# Substitutions in a minibinder designed against TsaE

The target is the tRNA threonylcarbamoyladenosine biosynthesis protein TsaE from *Sulfurihydrogenibium*.

Target sequence: MGRIIIKNLEELDKLTKEIAKNLKGNEIILLEGDLGAGKTTFTKYLLKNLGVDEDVTSPTFTVMNQYESPNFDIYHIDMYRVNDIDISDLIGNGLIIIEWPKIEIRCDDCKVIKIKIEPLEDDSRIFEINQ

Starting binder sequence: RSIPEAQFEFGDNVLVRVRRVREDSDGVSVYDFYVRIRHGGRSRRFLVRPDVRDDEVEETARLHALELRRQLRQ

A model of the two together, with the target as the first chain:
Amino acid sequence: MGRIIIKNLEELDKLTKEIAKNLKGNEIILLEGDLGAGKTTFTKYLLKNLGVDEDVTSPTFTVMNQYESPNFDIYHIDMYRVNDIDISDLIGNGLIIIEWPKIEIRCDDCKVIKIKIEPLEDDSRIFEINQ
Amino acid sequence: RSIPEAQFEFGDNVLVRVRRVREDSDGVSVYDFYVRIRHGGRSRRFLVRPDVRDDEVEETARLHALELRRQLRQ
């Protein structure tokens, strides 16, 4: 929980390694940020550090992609073009990462992690991480 | 009955379950395509939500699903 300034991809890699170490496979990560803020890049690094061995993309027509990792399934959801999605069958059954979140999520047996990414003038990014 | 469901199989390894999410205009609706693609004993799942003519649902589902399959073969 807090604000972290990430200056380059090496620091992003370190941040995502730390996040990955604490994930159990029942969390919901809500990624907020304007277009180009770094949501998809963050997701690529996080999934790499979770052991996903394939390319990660954020396709604008695809609402959800599922990936397998050694320890749990990962569902990457992009709500840029949609206002609602039913994820009830996914909650508790893997890590859920939502870009452009537009839904309120409540769950008794999972953890919601809110991450806001804002660019700075010098190409750095501020990450605000709230649990 | 206003939100029908259907399933389509394309070849041996692609399944698309289709659900109409809402009606938009005459003959066009928003659909969810739940795509499952099997490859080498594993499966990948996708959700695609296009606007689709109601009389073109199967063909549109096929095109989306096969494009997703093509993208998996990098």

All structures and binding outcomes described here are computational predictions, not measurements.

## Trial 1

Substituting Arg44→Lys and Val48→Ala in the binder's fourth strand, with Leu68→Phe in its helix, gives a poorer predicted binder. Neither this variant nor the starting design docks with confidence, so contacts cannot explain the difference. The starting design remains the parent sequence.

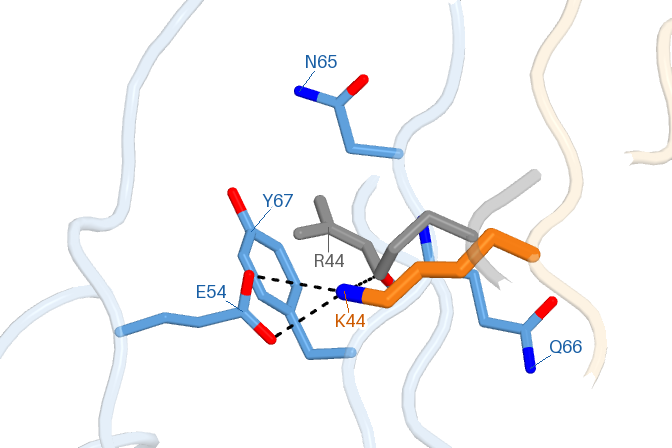
Arg44→Lys near target Glu54, Asn65, Gln66 and Tyr67, with the old side chain in gray, the new one in orange and target residues in blue. Dashes in these pictures mark polar contacts in a single prediction; only those that persist from model to model count as bonds in the text.

## Trial 2

With Asp12→Glu in a binder loop and Ser43→Thr and Arg49→Gln in strand 4, predicted affinity decreases. The set removes a positive charge, but the binder's placement is still too uncertain to link that to the result. The parent sequence is kept.

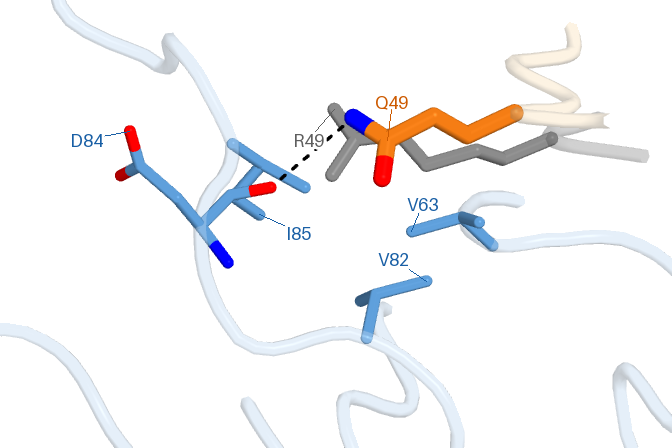
Arg49→Gln with target Val63, Val82, Asp84 and Ile85.

## Trial 3

The strand 4 substitutions Arg42→Ala, Arg45→Phe and Phe46→Leu lower predicted affinity. They make the strand less charged and more hydrophobic, yet no reliable binding mode emerges, and they are dropped.

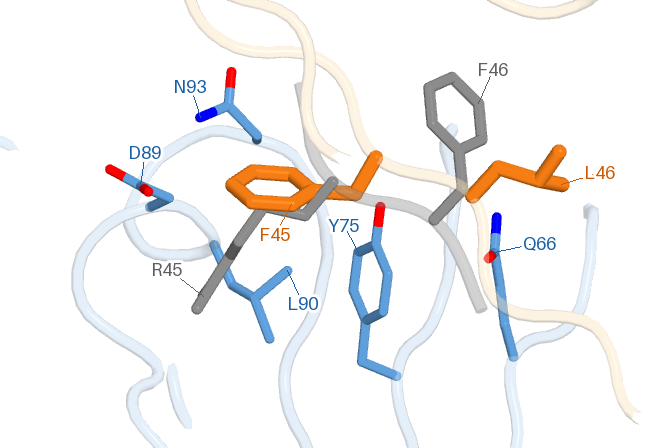
Arg45→Phe and Phe46→Leu, with the parent laid onto the variant's pose, beside target Gln66, Tyr75, Asp89, Leu90 and Asn93.

## Trial 4

Leu47→Asn alone makes a poorer predicted binder. Asparagine is polar and less suited to a β-strand than leucine, either of which could matter, although there is no dependable model of the complex to check. Leucine stays.

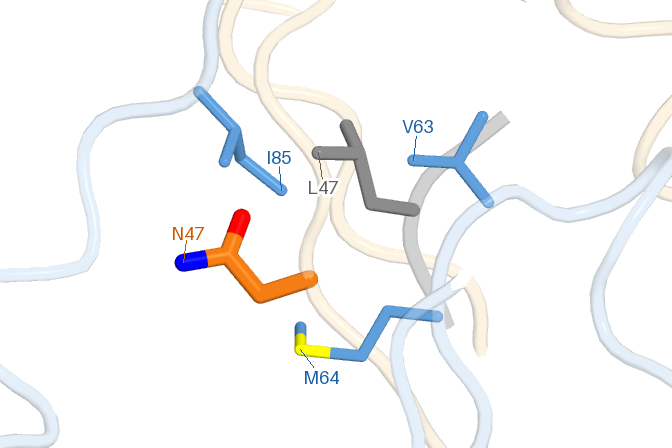
Leu47→Asn with target Val63, Met64 and Ile85.

## Trial 5

Tyr34→Trp, in binder strand 3, increases predicted affinity. The binder now docks with confidence, and Trp34 rests against target Met64. The larger indole ring plausibly covers this hydrophobic side chain better than tyrosine can. In this pose, binder strand 4 pairs with the target through backbone hydrogen bonds from Leu47 to target Val63 and Met64. The variant becomes the parent sequence.

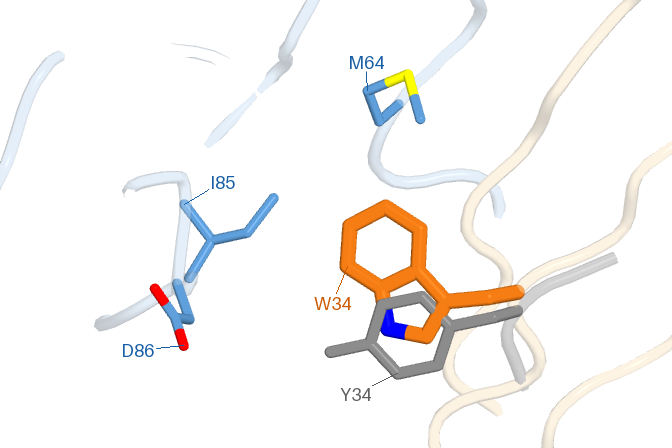
Tyr34→Trp with target Met64, Ile85 and Asp86.

## Trial 6

Combining Arg44→His and Phe46→Glu in strand 4 with His64→Phe in the helix sharply decreases predicted affinity. In the parent sequence, Arg44 forms a salt bridge with target Glu54, hydrogen-bonds to the backbone of target Gln66 and lies against target Tyr67. Binder Phe46 contacts target Asn65, and binder His64 contacts target Phe61.

The variant no longer docks reliably and is discarded. Histidine lacks arginine's reach and dependable charge, and glutamate puts an acid where an aromatic ring sat, but the individual effects cannot be separated.

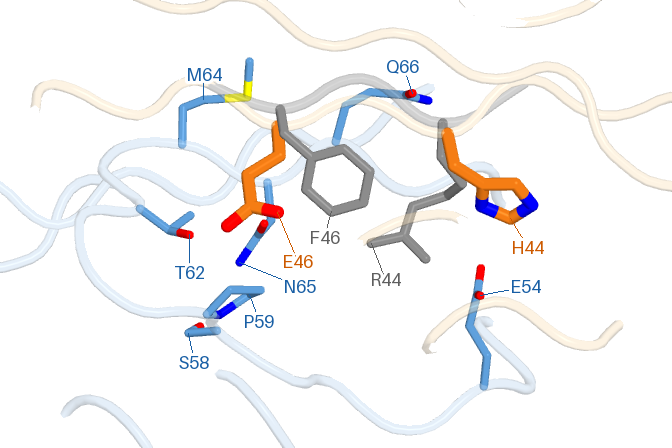
Arg44→His and Phe46→Glu, with the variant laid onto the parent's pose, beside target Glu54, Ser58, Pro59, Thr62, Met64, Asn65 and Gln66.

## Trial 7

Glu5→Arg in strand 1, Leu47→Met and Pro50→Ala in strand 4, and Gln71→Trp in the helix together yield a better predicted binder. Gln71 reached only target Pro59, whereas Trp71 spreads across target Thr57, Ser58 and Pro59, a loop surface that may suit a broad, flat ring. Met47 keeps leucine's backbone pairing and its packing against target Val63, Met64 and Ile85. Ala50 gives up proline's contact with target Phe61, and position 5 stays off the interface.

Elsewhere, binder Trp34 gains target Ile85, Phe46 gains target Thr62, and Arg19 forms a salt bridge with target Asp89. Binder Arg49 and His64 lose contacts with target Phe61. The added packing may outweigh these losses, though no single substitution can be credited. All four are carried forward.

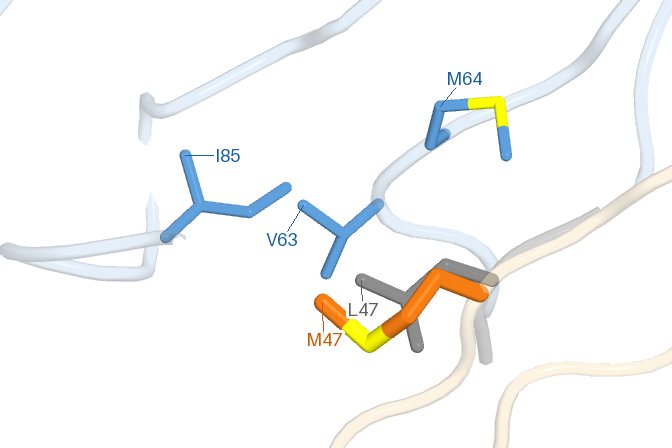
Leu47→Met with target Val63, Met64 and Ile85.

## Trial 8

Predicted affinity falls steeply with Val48→Pro. Valine packs against target Phe61 from strand 4, whereas the proline variant has no well-defined pose. Proline restricts the backbone and lacks an amide hydrogen, so it probably distorts the strand beside the pairing at Met47. Valine is retained.

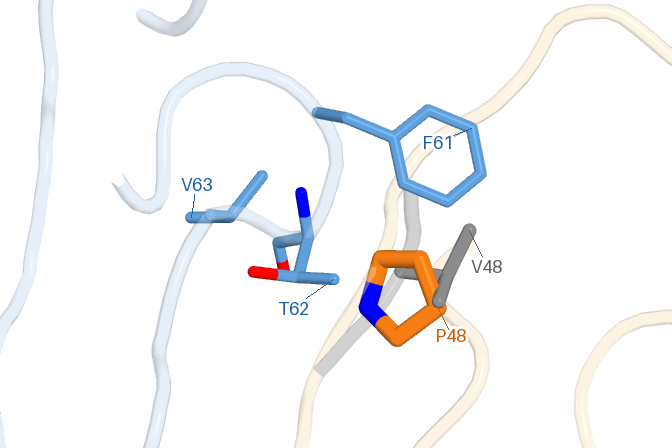
Val48→Pro with target Phe61, Thr62 and Val63.

## Trial 9

Asp24→Leu in strand 2, Asp55→Ser in a loop and His64→Phe in the helix raise predicted affinity. None of these positions holds a steady target contact before or after, although binder Arg45 gains a salt bridge with target Asp73 and a hydrogen bond to target Tyr75. Removing two negative charges may help against an acidic target surface, but any such effect is indirect. The variant is the new parent sequence, and its Phe64 suggests that the strand substitutions caused the loss in trial 6.

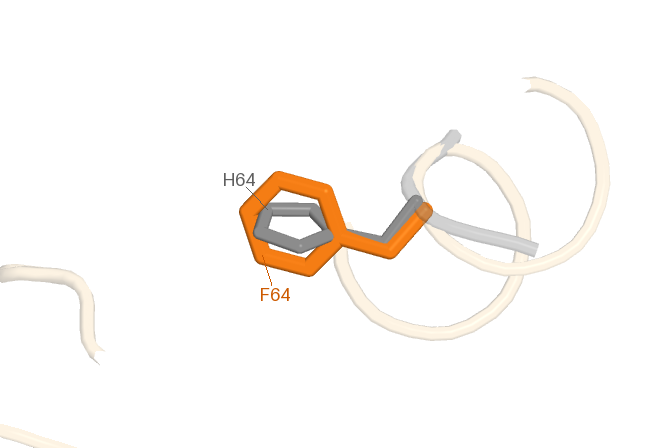
His64→Phe, with no target residue close enough to be drawn.

## Trial 10

The variant with Arg20→Pro in strand 2, Asp26→Gly in a loop and Arg53→Pro in strand 4 is a much poorer predicted binder. It docks differently, even though these positions make no lasting target contact in either design. Altered backbone preferences could be responsible, but the contacts do not identify a cause. The parent sequence stands.

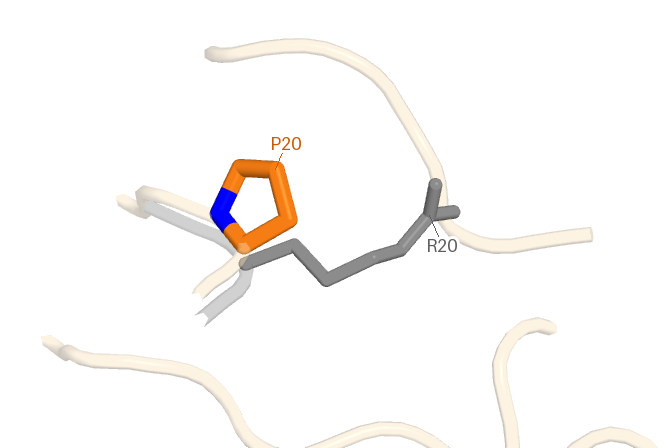
Arg20→Pro, with the parent laid onto the variant's pose and no target residue close enough to be drawn.

## Trial 11

Predicted affinity increases with Val35→Ile in strand 3, Asp54→Asn in a loop and Leu63→Glu in the helix. None of these binder positions engages the target steadily in either design, so the contacts leave the gain unexplained. All three enter the parent sequence.

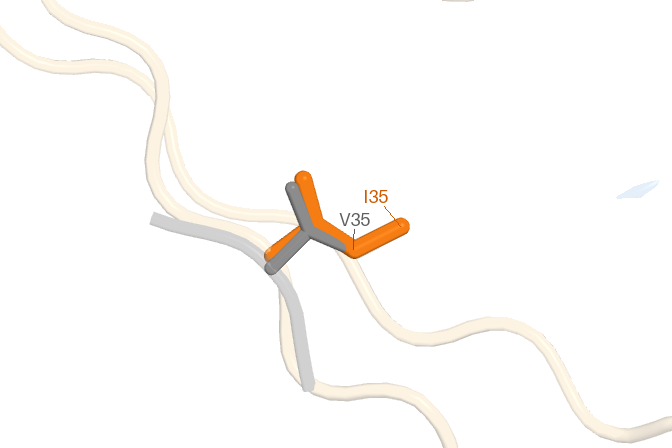
Val35→Ile, with no target residue close enough to be drawn.

## Trial 12

Val48→Leu decreases predicted affinity. Both side chains pack against target Phe61 and Thr62, so no lost contact accounts for the change. The compact, β-branched valine may support the extended strand better than either leucine or proline, and it is kept.

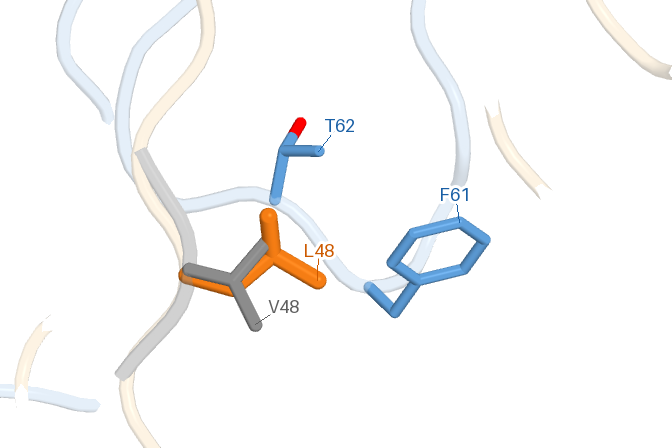
Val48→Leu with target Phe61 and Thr62.

## Trial 13

Val21→Ala in strand 2, Met47→Ala in strand 4, and Phe64→Arg and Leu68→Arg in the helix produce a far poorer predicted binder. The pose changes: position 47 loses its pairing with target Val63 and Met64 and its hydrophobic packing, and instead makes a backbone hydrogen bond with target Asp86. Arg68 abandons leucine's contacts with target Pro59 and Phe61. Arg64 moves onto target Val63, while the marginal contacts of Phe64 with target Phe61 and of Val21 with target Asp84 disappear.

Removing hydrophobic surface from both strand and helix probably undermines the original docking. The set is rejected.

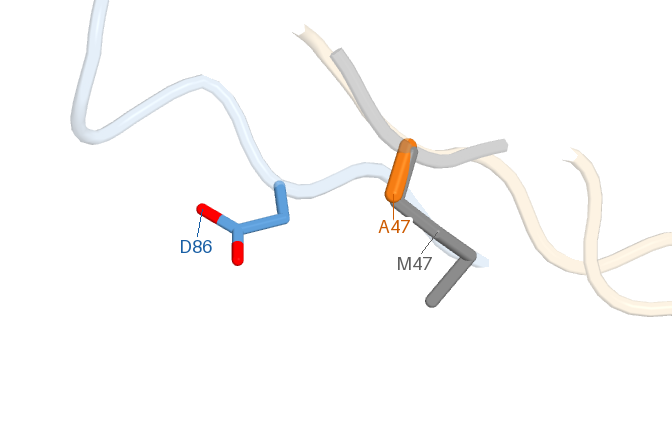
Met47→Ala, with the parent laid onto the variant's pose, beside target Asp86.

## Trial 14

With Arg45→Leu and Met47→Leu in strand 4 and Trp71→Gln in the helix, predicted affinity goes down. Leu45 keeps the backbone bonds to target Gln66 and adds packing on target Met64, but cannot hydrogen-bond to target Tyr75. Leu47 reproduces methionine's contacts. Gln71 leaves target Thr57, Ser58 and Pro59 and only grazes target Phe61.

Binder Arg44 gains packing on target Gln66, but Trp34 loses target Ile85 and Leu68 loses target Pro59. Reduced coverage of the target loop is one likely contributor. The parent sequence is unchanged.

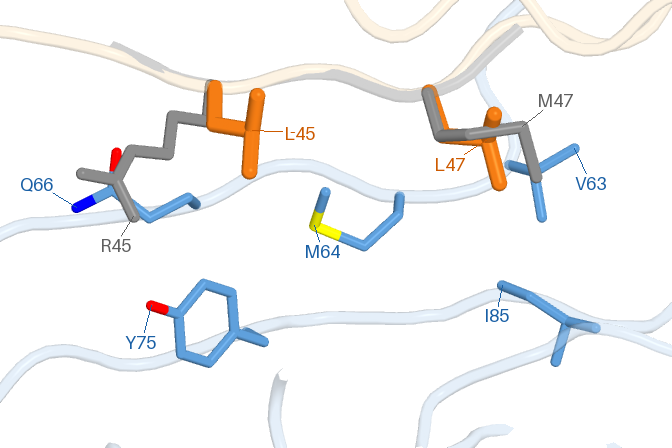
Met47→Leu and Arg45→Leu with target Val63, Met64, Gln66, Tyr75 and Ile85.

## Trial 15

A large decrease in predicted affinity follows Arg19→Asn in strand 2 with Ser43→Ala and Phe46→Met in strand 4. Phe46 spans target Pro59, Thr62 and Asn65, whereas methionine retains only the last, suggesting that a rigid ring fills this site better. Position 43 loses its backbone hydrogen bond to target Glu68 and merely brushes that residue and target Gln66. Asn19 loses arginine's faint contact with target Asp86. None is carried forward.

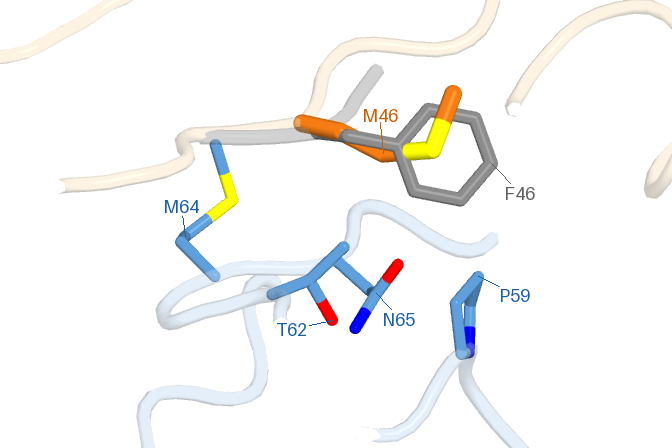
Phe46→Met with target Pro59, Thr62, Met64 and Asn65.

## Trial 16

Arg42→Tyr and Met47→Ile in strand 4, with Leu68→Ile in the helix, make a markedly poorer predicted binder. Uncharged Tyr42 forfeits the salt bridge with target Asp53 and only skims target Glu68. Ile47 preserves the backbone pairing but packs against target Met64 alone, losing target Val63 and Ile85. Ile68 keeps target Phe61 but loses target Pro59. Branching close to the backbone may limit isoleucine's reach at both sites.

Binder Trp34 also loses its packing, and Ser43 its hydrogen bond. A new salt bridge between binder Arg22 and target Asp84 apparently does not compensate, and the variant is set aside.

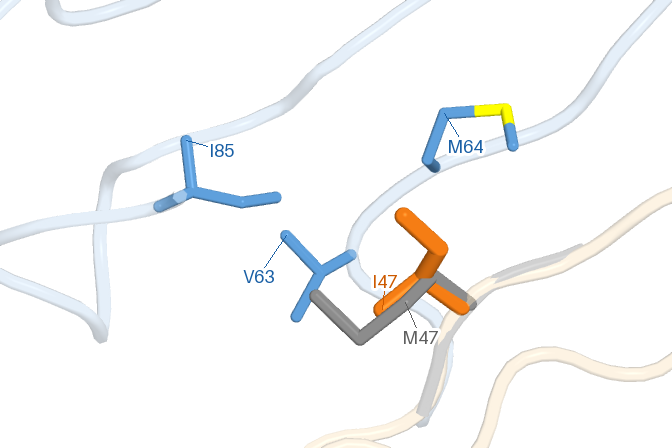
Met47→Ile with target Val63, Met64 and Ile85.

## Trial 17

Arg20→Pro alone leaves predicted affinity essentially unchanged. Neither residue contacts the target steadily. The salt bridge between binder Arg42 and target Asp53 disappears, suggesting that it contributes little. The result also points to Asp26→Gly, Arg53→Pro or the combination as the source of the loss in trial 10, although the parent sequence has since changed. Arg20 is kept.

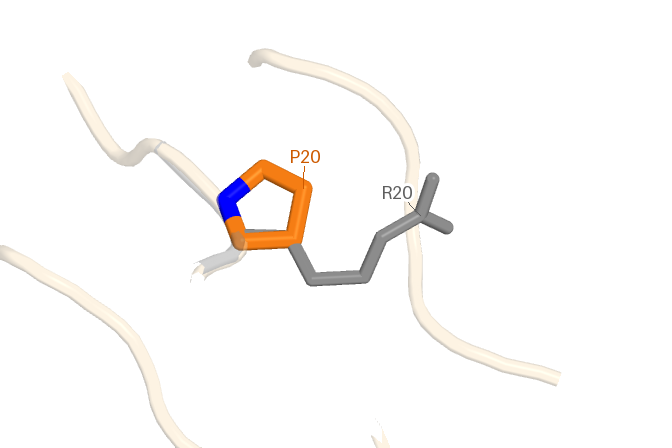
Arg20→Pro, with no target residue close enough to be drawn.

## Trial 18

Ser2→Arg in a loop, Met47→Leu and Arg49→Gln in strand 4, and Trp71→Leu in the helix strongly decrease predicted affinity. Gln49 still contacts target Val82 and the backbone of target Asp84, but loses arginine's salt bridge and packing with that aspartate. Leu71 covers target Pro59 without reaching target Thr57 or Ser58. Leu47 retains methionine's contacts, and position 2 stays clear of the target.

Binder Trp34 again loses target Ile85, as it has with every replacement of Met47, and Ser43 loses its hydrogen bond. The missing charge pair and smaller helix footprint probably both contribute. The set is not adopted.

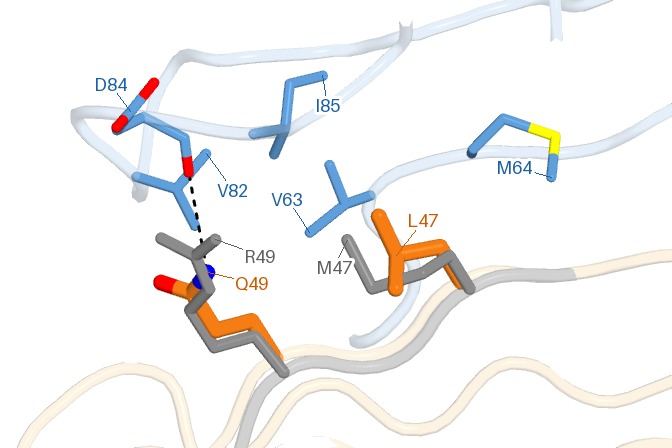
Met47→Leu and Arg49→Gln with target Val63, Met64, Val82, Asp84 and Ile85.

## Final design and what the target favors

The best design is the variant from trial 11, which combines the substitutions of trials 5, 7, 9 and 11. It is a far better predicted binder than the starting design, and its interface is modelled with confidence.

Final binder sequence: RSIPRAQFEFGDNVLVRVRRVRELSDGVSVYDFWIRIRHGGRSRRFMVRADVRNSEVEETAREFALELRRWLRQ

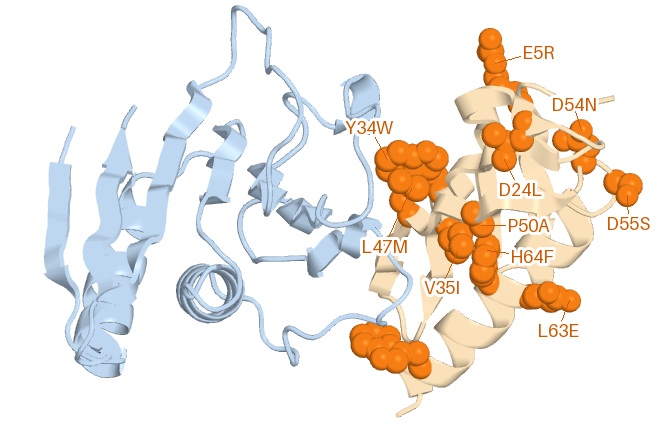
The final complex, with the target in pale blue, the binder in pale orange and side chains that differ from the start as orange spheres.

The predictions favor a binder that pairs its fourth strand with the target strand spanning Val63 to Gln66, through the backbone of binder positions 45 and 47. Beside this pairing, they favor tryptophan at binder position 34 and methionine at 47 over target Met64 and Ile85, and valine at 48 against target Phe61 and Thr62. The target loop from Thr57 to Thr62 is best covered by binder Phe46, Leu68 and Trp71, with binder Glu67 also resting on target Phe61.

Long, basic side chains suit the polar margins: binder Arg44 pairs with target Glu54, Arg49 with target Asp84, and Arg45 hydrogen-bonds to target Tyr75. The bridge from binder Arg42 to target Asp53 appears more dispensable.

The predictions disfavor proline or leucine at binder position 48 and asparagine at 47. They also disfavor sets that remove the interface arginines, replace the rings at 46 and 71, or put isoleucine, alanine or arginine in the hydrophobic sites as tried at 47 and 68. Only the preferences at 34 and 48, and the penalty for Asn47, come from single substitutions; the rest are inferred from combined changes.